A tyrosine just behind the N-terminal methionine marked one end of the binding site on Rpo7, a subunit of archaeal RNA polymerase. From there the site extended across largely hydrophobic strands to a helix near the C-terminus. The binder was a 69-residue miniprotein with an N-terminal strand and three helices. All structures were computed, and every outcome reflects a prediction about the interface rather than a measured affinity.

Target sequence: MYYVVKAKEKLRVPPQFFRREKNEAIKDVVKEHYARKVSKDFGYVISVLDAKAVGKGLVAPGDPNIYYDAEYSLLTFNLEINEVVLGVVRETIDFGAFVNIGPFEALLHISQISKEKFTHDKKSRVLHNRDKSKTLKKGDVIVAKISSVSMKDNVTDVKIGLTTRDVGLGKLDWLVEKKAKKGGKKK

Starting binder: MKEIELADEYSEEEQEEILLELLKKVLGDDEAAEIVIENLKELQKERIENGEPPILYNFLIFFKFVILS

Structure prediction before any mutation:
Amino acid sequence: MYYVVKAKEKLRVPPQFFRREKNEAIKDVVKEHYARKVSKDFGYVISVLDAKAVGKGLVAPGDPNIYYDAEYSLLTFNLEINEVVLGVVRETIDFGAFVNIGPFEALLHISQISKEKFTHDKKSRVLHNRDKSKTLKKGDVIVAKISSVSMKDNVTDVKIGLTTRDVGLGKLDWLVEKKAKKGGKKK
Amino acid sequence: MKEIELADEYSEEEQEEILLELLKKVLGDDEAAEIVIENLKELQKERIENGEPPILYNFLIFFKFVILS
Repeated sequence: MYYVVKAKEKLRVPPQFFRREKNEAIKDVVKEHYARKVSKDFGYVISVLDAKAVGKGLVAPGDPNIYYDAEYSLLTFNLEINEVVLGVVRETIDFGAFVNIGPFEALLHISQISKEKFTHDKKSRVLHNRDKSKTLKKGDVIVAKISSVSMKDNVTDVKIGLTTRDVGLGKLDWLVEKKAKKGGKKK
Repeated sequence: MKEIELADEYSEEEQEEILLELLKKVLGDDEAAEIVIENLKELQKERIENGEPPILYNFLIFFKFVILS
């Protein structure tokens, strides 16, 4: 789930930031603290959207830092099993596809694409069903559900499994499937 | 003190309009995009009824900040 987190925090601004405009300094401090890291308070922080100092900075005798009350916004992402996400196929392989789902890469196993059987064409690098009426290749946009997560300390080591087998999931093009509008429910 | 909120101030109608235009670009077919948005709205309705978070907001944020950036 994507969130924007608005936070208020007293931040210590060390002297290396004093050349910067104060709001830019605050933004850089927030980036150094949180950006591209998993935080207990915020989950995975994708980016700092904005930041500002509130009021005047405080300075103490013998302390070279300036302390500001700060307000800032973060774009964050939380991995949750059963969440539905949008993804872009990065690469196809014999046993499925690697899919970018924001800051994370996930695996869509070939058995999880559809109830129909899919196979991988090594020459074209395309996953397809029997009659090739459905294809999945690099660059395709999919609607998928997170089916498994193996959490690690390093974002690049997190293992995420996807499925597109459930109703309403799959490549965007496949979601065009026109259900016969329920004639028995037409009122 | 930390306050967590959804960033998007768009109405549900505005979110749908923006997402539809993005889908038109991805699919290259206006009629296809209209069918897909309606199917996604149905999926969202079913998920909300089951206590799951909305999906169209997440898709909009994915396009806005992840794909298009």

In the starting model, the binder's third helix lay against target Tyr2 and the strand from Val84 to Val88, while its first two helices met target Leu172, Leu175 and Val176. Each mutant was built from, and compared with, the best design so far, termed the incumbent.

The first mutant was M1H/V26F/F59M, and the prediction was essentially unchanged binding. Binder Met59 kept the phenylalanine's packing on target Leu86 and Val143 but gave up Val84 and Val85. In the first helix, the larger Phe26 reached target Leu172 as binder Leu23 and Leu27 left it, while His1 only grazed the target. Gains and losses may have cancelled, and the starting design remained the incumbent.

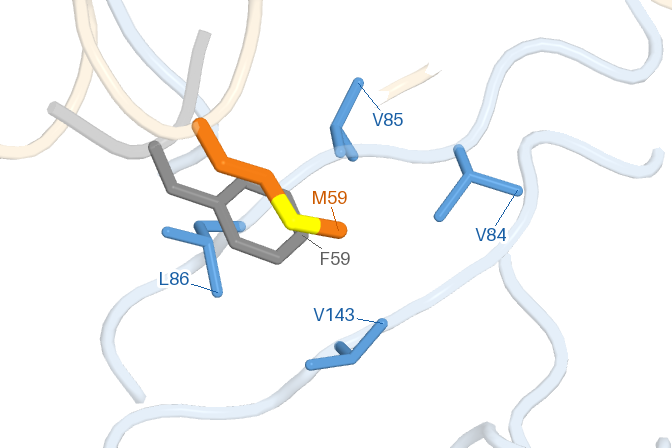
F59M beside target Val84, Val85, Leu86 and Val143, with the old side chain gray, the new one orange and target residues blue. These views use one predicted model apiece and draw its polar contacts as dashes; some don't hold up in repeat predictions, and the text doesn't count them.

The complex between the target and the E5N/P53Y/F65W mutant was predicted to be tighter than the incumbent's. Binder Pro53, in a loop, had touched only target Met1, whereas Tyr53 also packed on Tyr2 and Tyr3 and formed hydrogen bonds with the Tyr2 backbone and with Glu83. Asn5 paired its backbone with target Val4, and Trp65 added target Leu49 to its contact with Leu75. Larger aromatics and strand pairing both plausibly helped, and the edits were carried forward together.

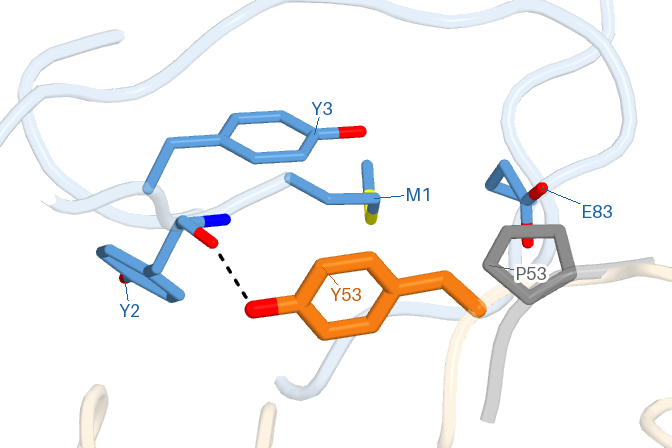
P53Y with target Met1, Tyr2, Tyr3 and Glu83.

With R47Q/Y53K/I55V, the expected result was a large loss of binding, and the mutant could not be placed reliably on the target. In the incumbent, Arg47 of the second helix bonded to the backbone of target Asn82, formed a salt bridge with Glu83 and, like binder Ile55, packed on Val84. Glutamine lacks that charge and reach, valine is shorter than isoleucine, and lysine has no ring to replace that of Tyr53. Any of these could have contributed.

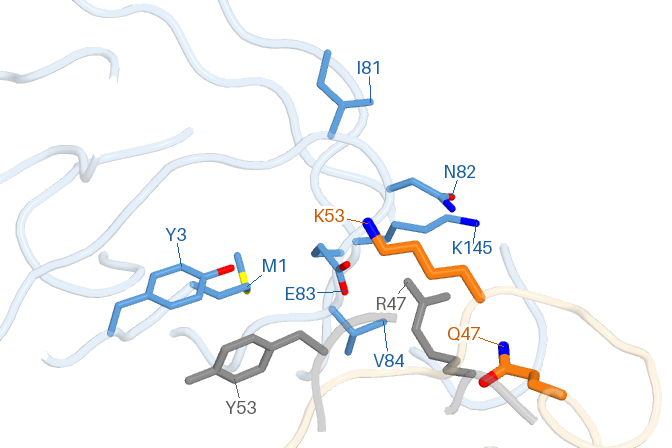
Y53K and R47Q, laid onto the incumbent's pose, near target Met1, Tyr3, Asn82, Glu83 and Val84.

The I4W/V36Y/Y53N mutant's modelled engagement with the target faded sharply, leaving no dependable structure. Binder Ile4 had packed on target Tyr3, and Val36 on Leu175 and Val176. A tyrosine may have been too bulky for the space between these helices, although the enlargement at position 4 and the removal of the ring at 53 were equally possible causes.

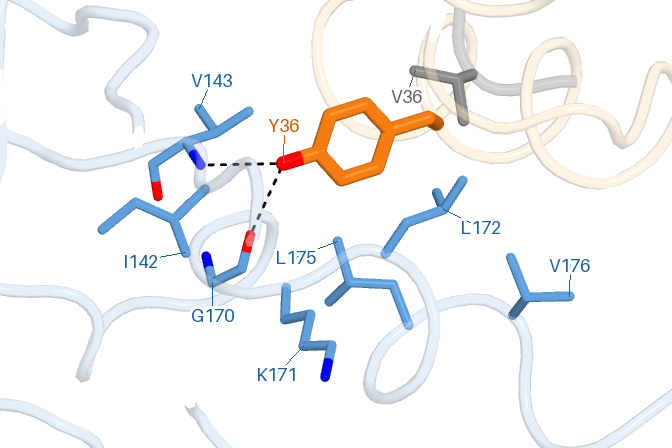
V36Y near target Val143, Leu172, Leu175 and Val176.

Next came L27V/E52I/F62H, for which the prediction was much weaker binding and an uncertain binding mode. Binder Phe62 had rested on target Tyr2, Leu86, Gly87, Val88, Ile101 and Gly102, a nonpolar surface that would probably suit a smaller, polar histidine poorly. Valine also shortened the side chain at 27, which had reached target Leu172 and Asp173, whereas Glu52 had been peripheral.

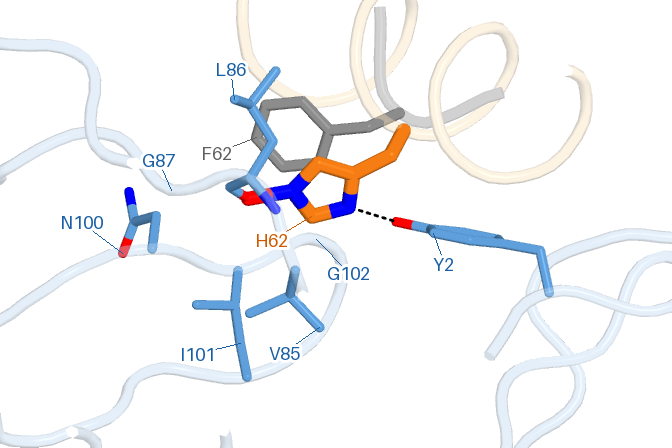
F62H among target Tyr2, Leu86, Gly87, Ile101 and Gly102.

The K2I/F63L/V66Y mutant was predicted to bind more tightly than the incumbent, and replaced it. The edited side chains did little to explain why. Ile2 lost the lysine's packing on target Phe42, Leu63 stayed on target Leu86, and Tyr66 made no lasting contact where valine had met target Tyr2 and Gly102. The benefit may have been indirect, since binder Ala7 gained a backbone hydrogen bond with target Tyr2, Ile4 reached Asp41 and Leu6 reached Met1, suggesting a better-seated strand.

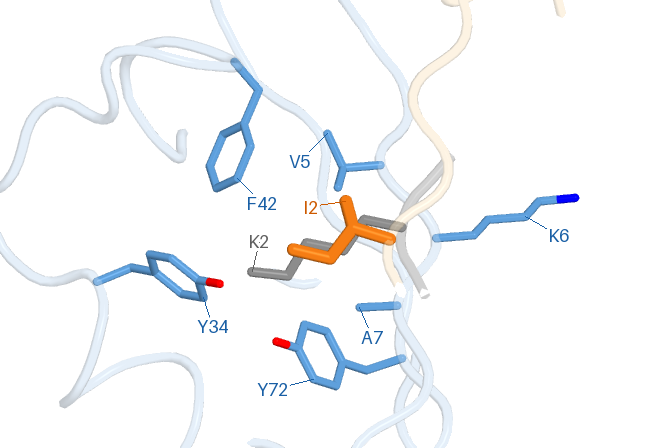
K2I near target Val5, Lys6, Ala7 and Phe42.

Introducing A7P/A32G/Y53F led to a predicted loss of binding. Proline has no amide hydrogen, and binder Pro7 lost the backbone bond with target Tyr2, although it still packed there. Gly32 gave up most of the alanine's contact with target Val176 and may have loosened the second helix. Phe53 kept the packing on target Met1 and Glu80 that Tyr53 made in this incumbent. The edits were discarded.

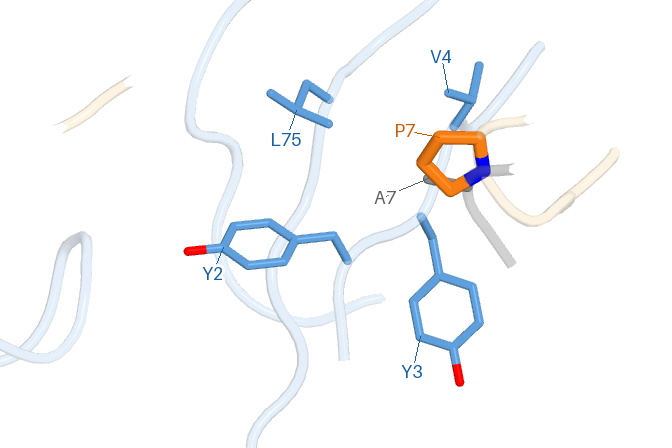
A7P beside target Tyr2, Tyr3 and Val4.

For L43I/I55A/I61E, computed engagement with the target fell steeply. Binder Ile43 now packed on target Val84, but the shortened Ala55 scarcely reached it. Glu61, in the third helix, still lay against target Tyr2, placing a charge where a hydrocarbon had been. Poorer nonpolar cover at either place could account for the decline, and binder Asn39 also moved its hydrogen bond from the backbone of target Leu175 to that of Gly168.

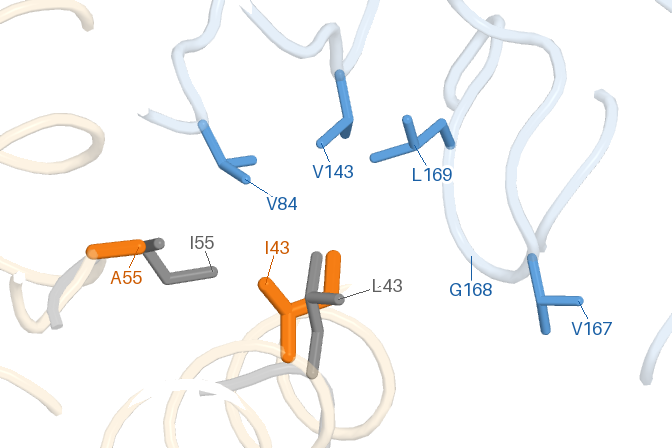
L43I and I55A with target Val84, Val143 and Val167 to Leu169.

The R47W/F59M/I61F mutant followed, and the prediction was far weaker binding. Binder Trp47 packed on target Val84 and Lys145 but lacked the arginine's hydrogen bond to the Asn82 backbone. Met59 retained the phenylalanine's partners this time, and Phe61 remained on target Tyr2. Because methionine at 59 had been tolerated earlier, the lost bond or the added bulk at 47 and 61 seemed likelier explanations.

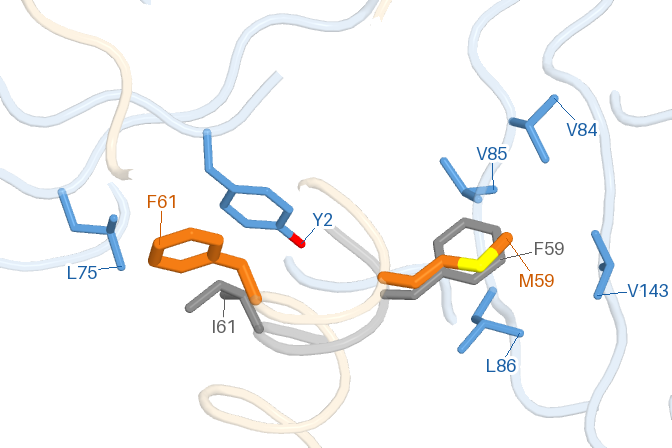
F59M and I61F against target Tyr2, Val84, Val85, Leu86 and Val143.

The complex with M1S/Y57F/N58I was predicted to be much looser than the incumbent's, and no credible arrangement emerged. Binder Asn58 had packed on target Met1 and Tyr2 while hydrogen-bonding to Glu83, a bond that an isoleucine side chain cannot make. Binder Met1 had paired with target Lys8 through its backbone, which serine could in principle preserve, and Tyr57 had only brushed target Tyr2. Position 58 was therefore a reasonable, though unproven, suspect.

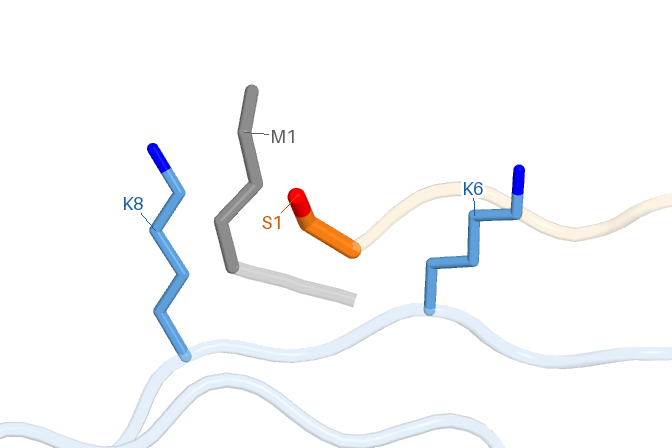
M1S beside target Lys6 and Lys8.

When the binder took on I2V/V26A/Y53F, the expected result was reduced binding. Val2 reached target Phe42, Ala26 lost a marginal contact with target Val141 and Leu172, and Phe53 again packed on target Met1 and Glu80. Elsewhere, binder Ile4 left target Asp41 and Phe42, and Ala7 lost its backbone bond. Both mutants carrying Y53F thus fell behind, hinting at a role for the hydroxyl that the contacts did not reveal.

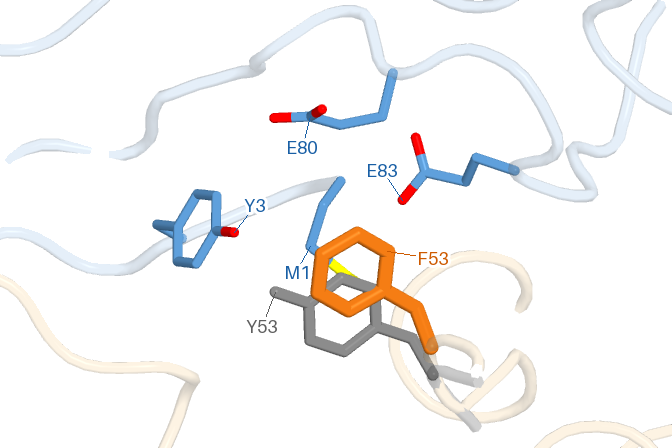
Y53F with target Met1, Tyr3, Glu80 and Glu83.

In the F59Y/F62Y/Y66M mutant, predicted engagement dropped drastically, and the binder found no convincing position. Binder Phe59 and Phe62 had covered the nonpolar patch around target Leu86, extending to Val143 and Ile101 respectively. Hydroxyls added there may have been crowded, or buried without partners. Tyr66 had offered no persistent contact to lose.

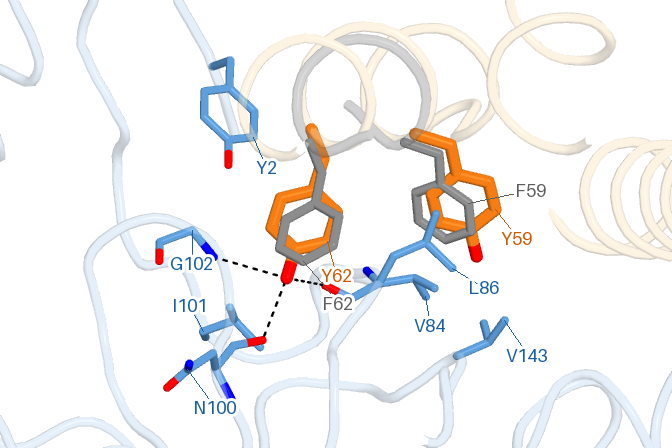
F62Y and F59Y near target Val84, Leu86, Ile101, Gly102 and Val143.

For I2L/N58E/F59L, the prediction was a large reduction in binding. Binder Leu59 held target Val85 and Leu86 but no longer reached Val84 or Val143. Glu58 bonded to the backbone of target Tyr2 instead of to Glu83, which its charge might repel. Leu2 gained a backbone bond with target Lys6, while binder Ile4 left Asp41 and Phe42. Since Met59 had once shed contacts without an overall cost, the smaller leucine need not have been the sole cause.

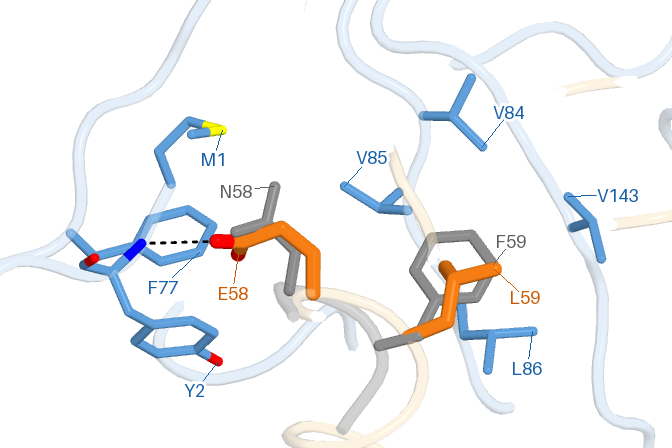
F59L and N58E with target Met1, Tyr2, Val84 to Leu86 and Val143.

The E3Q/L6K/E38R mutant was predicted to bind about as tightly as the incumbent, which was retained. Binder Lys6 kept the leucine's contact with target Tyr3 but not Met1, and position 38 stayed clear of the target. Backbone bonds from binder positions 3, 5 and 7 were lost, while Asn58 gained one to the backbone of target Tyr2. This tolerance cautioned against attributing the other outcomes to strand pairing alone.

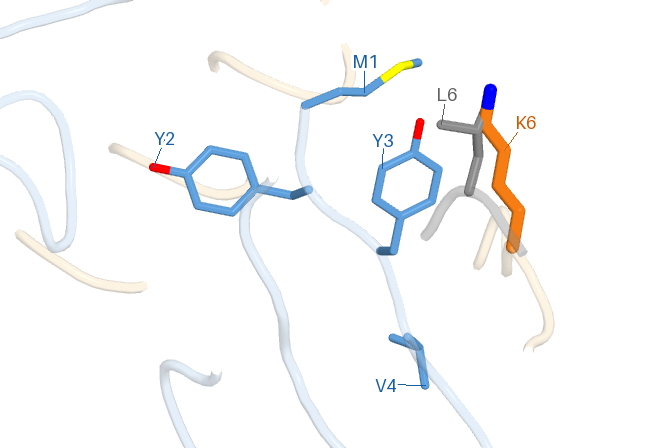
L6K alongside target Met1 to Val4.

Adopting N5Q/F62L/Y66W gave a large predicted loss of binding. Binder Leu62 touched target Val85, Leu86 and Ile101 but uncovered Gly87, Val88 and Gly102, perhaps because a flat ring fits over glycines better than a branched chain. Gln5 preserved the backbone bond with target Val4. Trp66 gained packing on target Val88 and Val141, which evidently did not compensate.

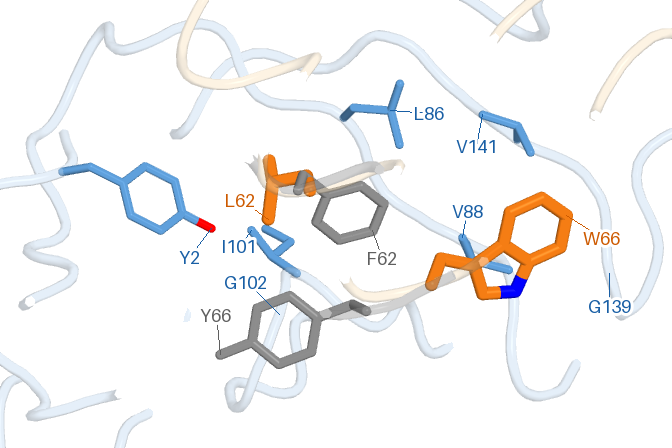
F62L and Y66W with target Leu86, Val88, Ile101, Gly102 and Val141.

The E3I/L27H/R47K mutant's computed engagement weakened greatly. Binder Lys47 kept a positive charge but lost both the bond to target Asn82 and firm packing on Val84, suggesting that charge alone could not replace arginine. His27 set a polar ring against target Leu172. Ile3 exchanged its backbone bond with target Lys6 for packing on Tyr3 and Val5, and the binder strand's pairing shifted.

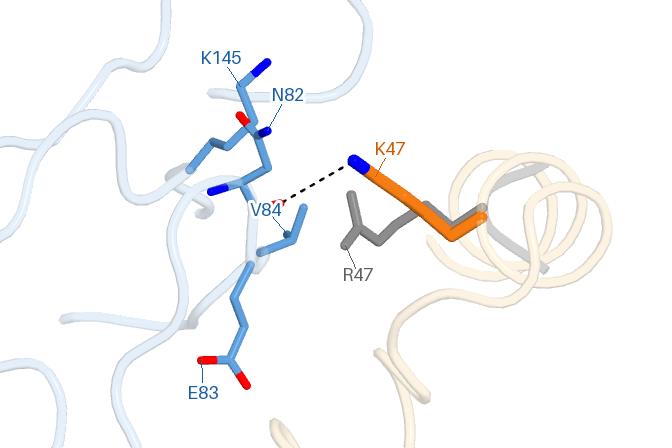
R47K near target Asn82, Glu83, Val84 and Lys145.

The best design overall combined E5N/P53Y/F65W with K2I/F63L/V66Y. It was predicted to bind better than the starting design, and its interface was modelled with confidence.

Final binder: MIEINLADEYSEEEQEEILLELLKKVLGDDEAAEIVIENLKELQKERIENGEYPILYNFLIFLKWYILS

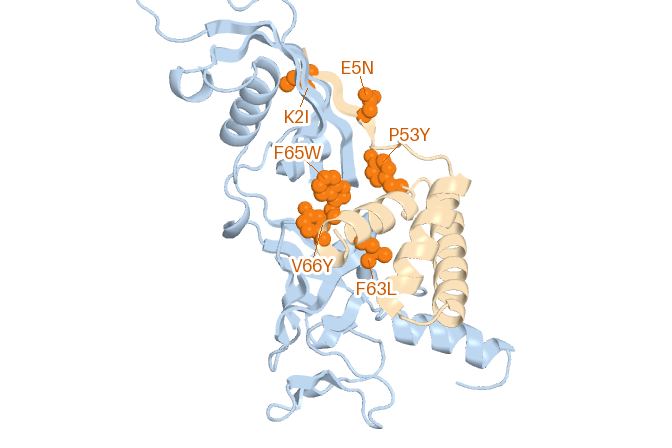
The final complex, with the target pale blue, the binder pale orange and side chains that differ from the start as orange spheres.

Because edits always came in groups, the preferences at individual positions remained inferences. The predictions favored a hydrophobic core over target Val84 to Val88, Ile101 and Val143, supplied by binder Phe59 and Phe62 and flanked by Ile55 and Leu63. Every mutant that replaced Phe62 fared far worse, whereas methionine at 59 was tolerated in one setting. Around this core, they favored Arg47 for its bond to the target Asn82 backbone, a neutral polar Asn58 beside target Glu83, Tyr53 against target Met1 and an aliphatic Ile61 on target Tyr2.

At the edges, the favored design paired its N-terminal strand with the target's, set Trp65 against target Ser47, and met the target's C-terminal helix with modestly sized nonpolar residues at 27, 32 and 35. Binder positions 3, 6 and 38 accepted polar replacements together. The predictions argued against polar groups on the Leu86 patch, shorter side chains at 55, any tested substitute for Arg47 or Tyr53, proline at 7 and, more tentatively, a bulky ring at 36.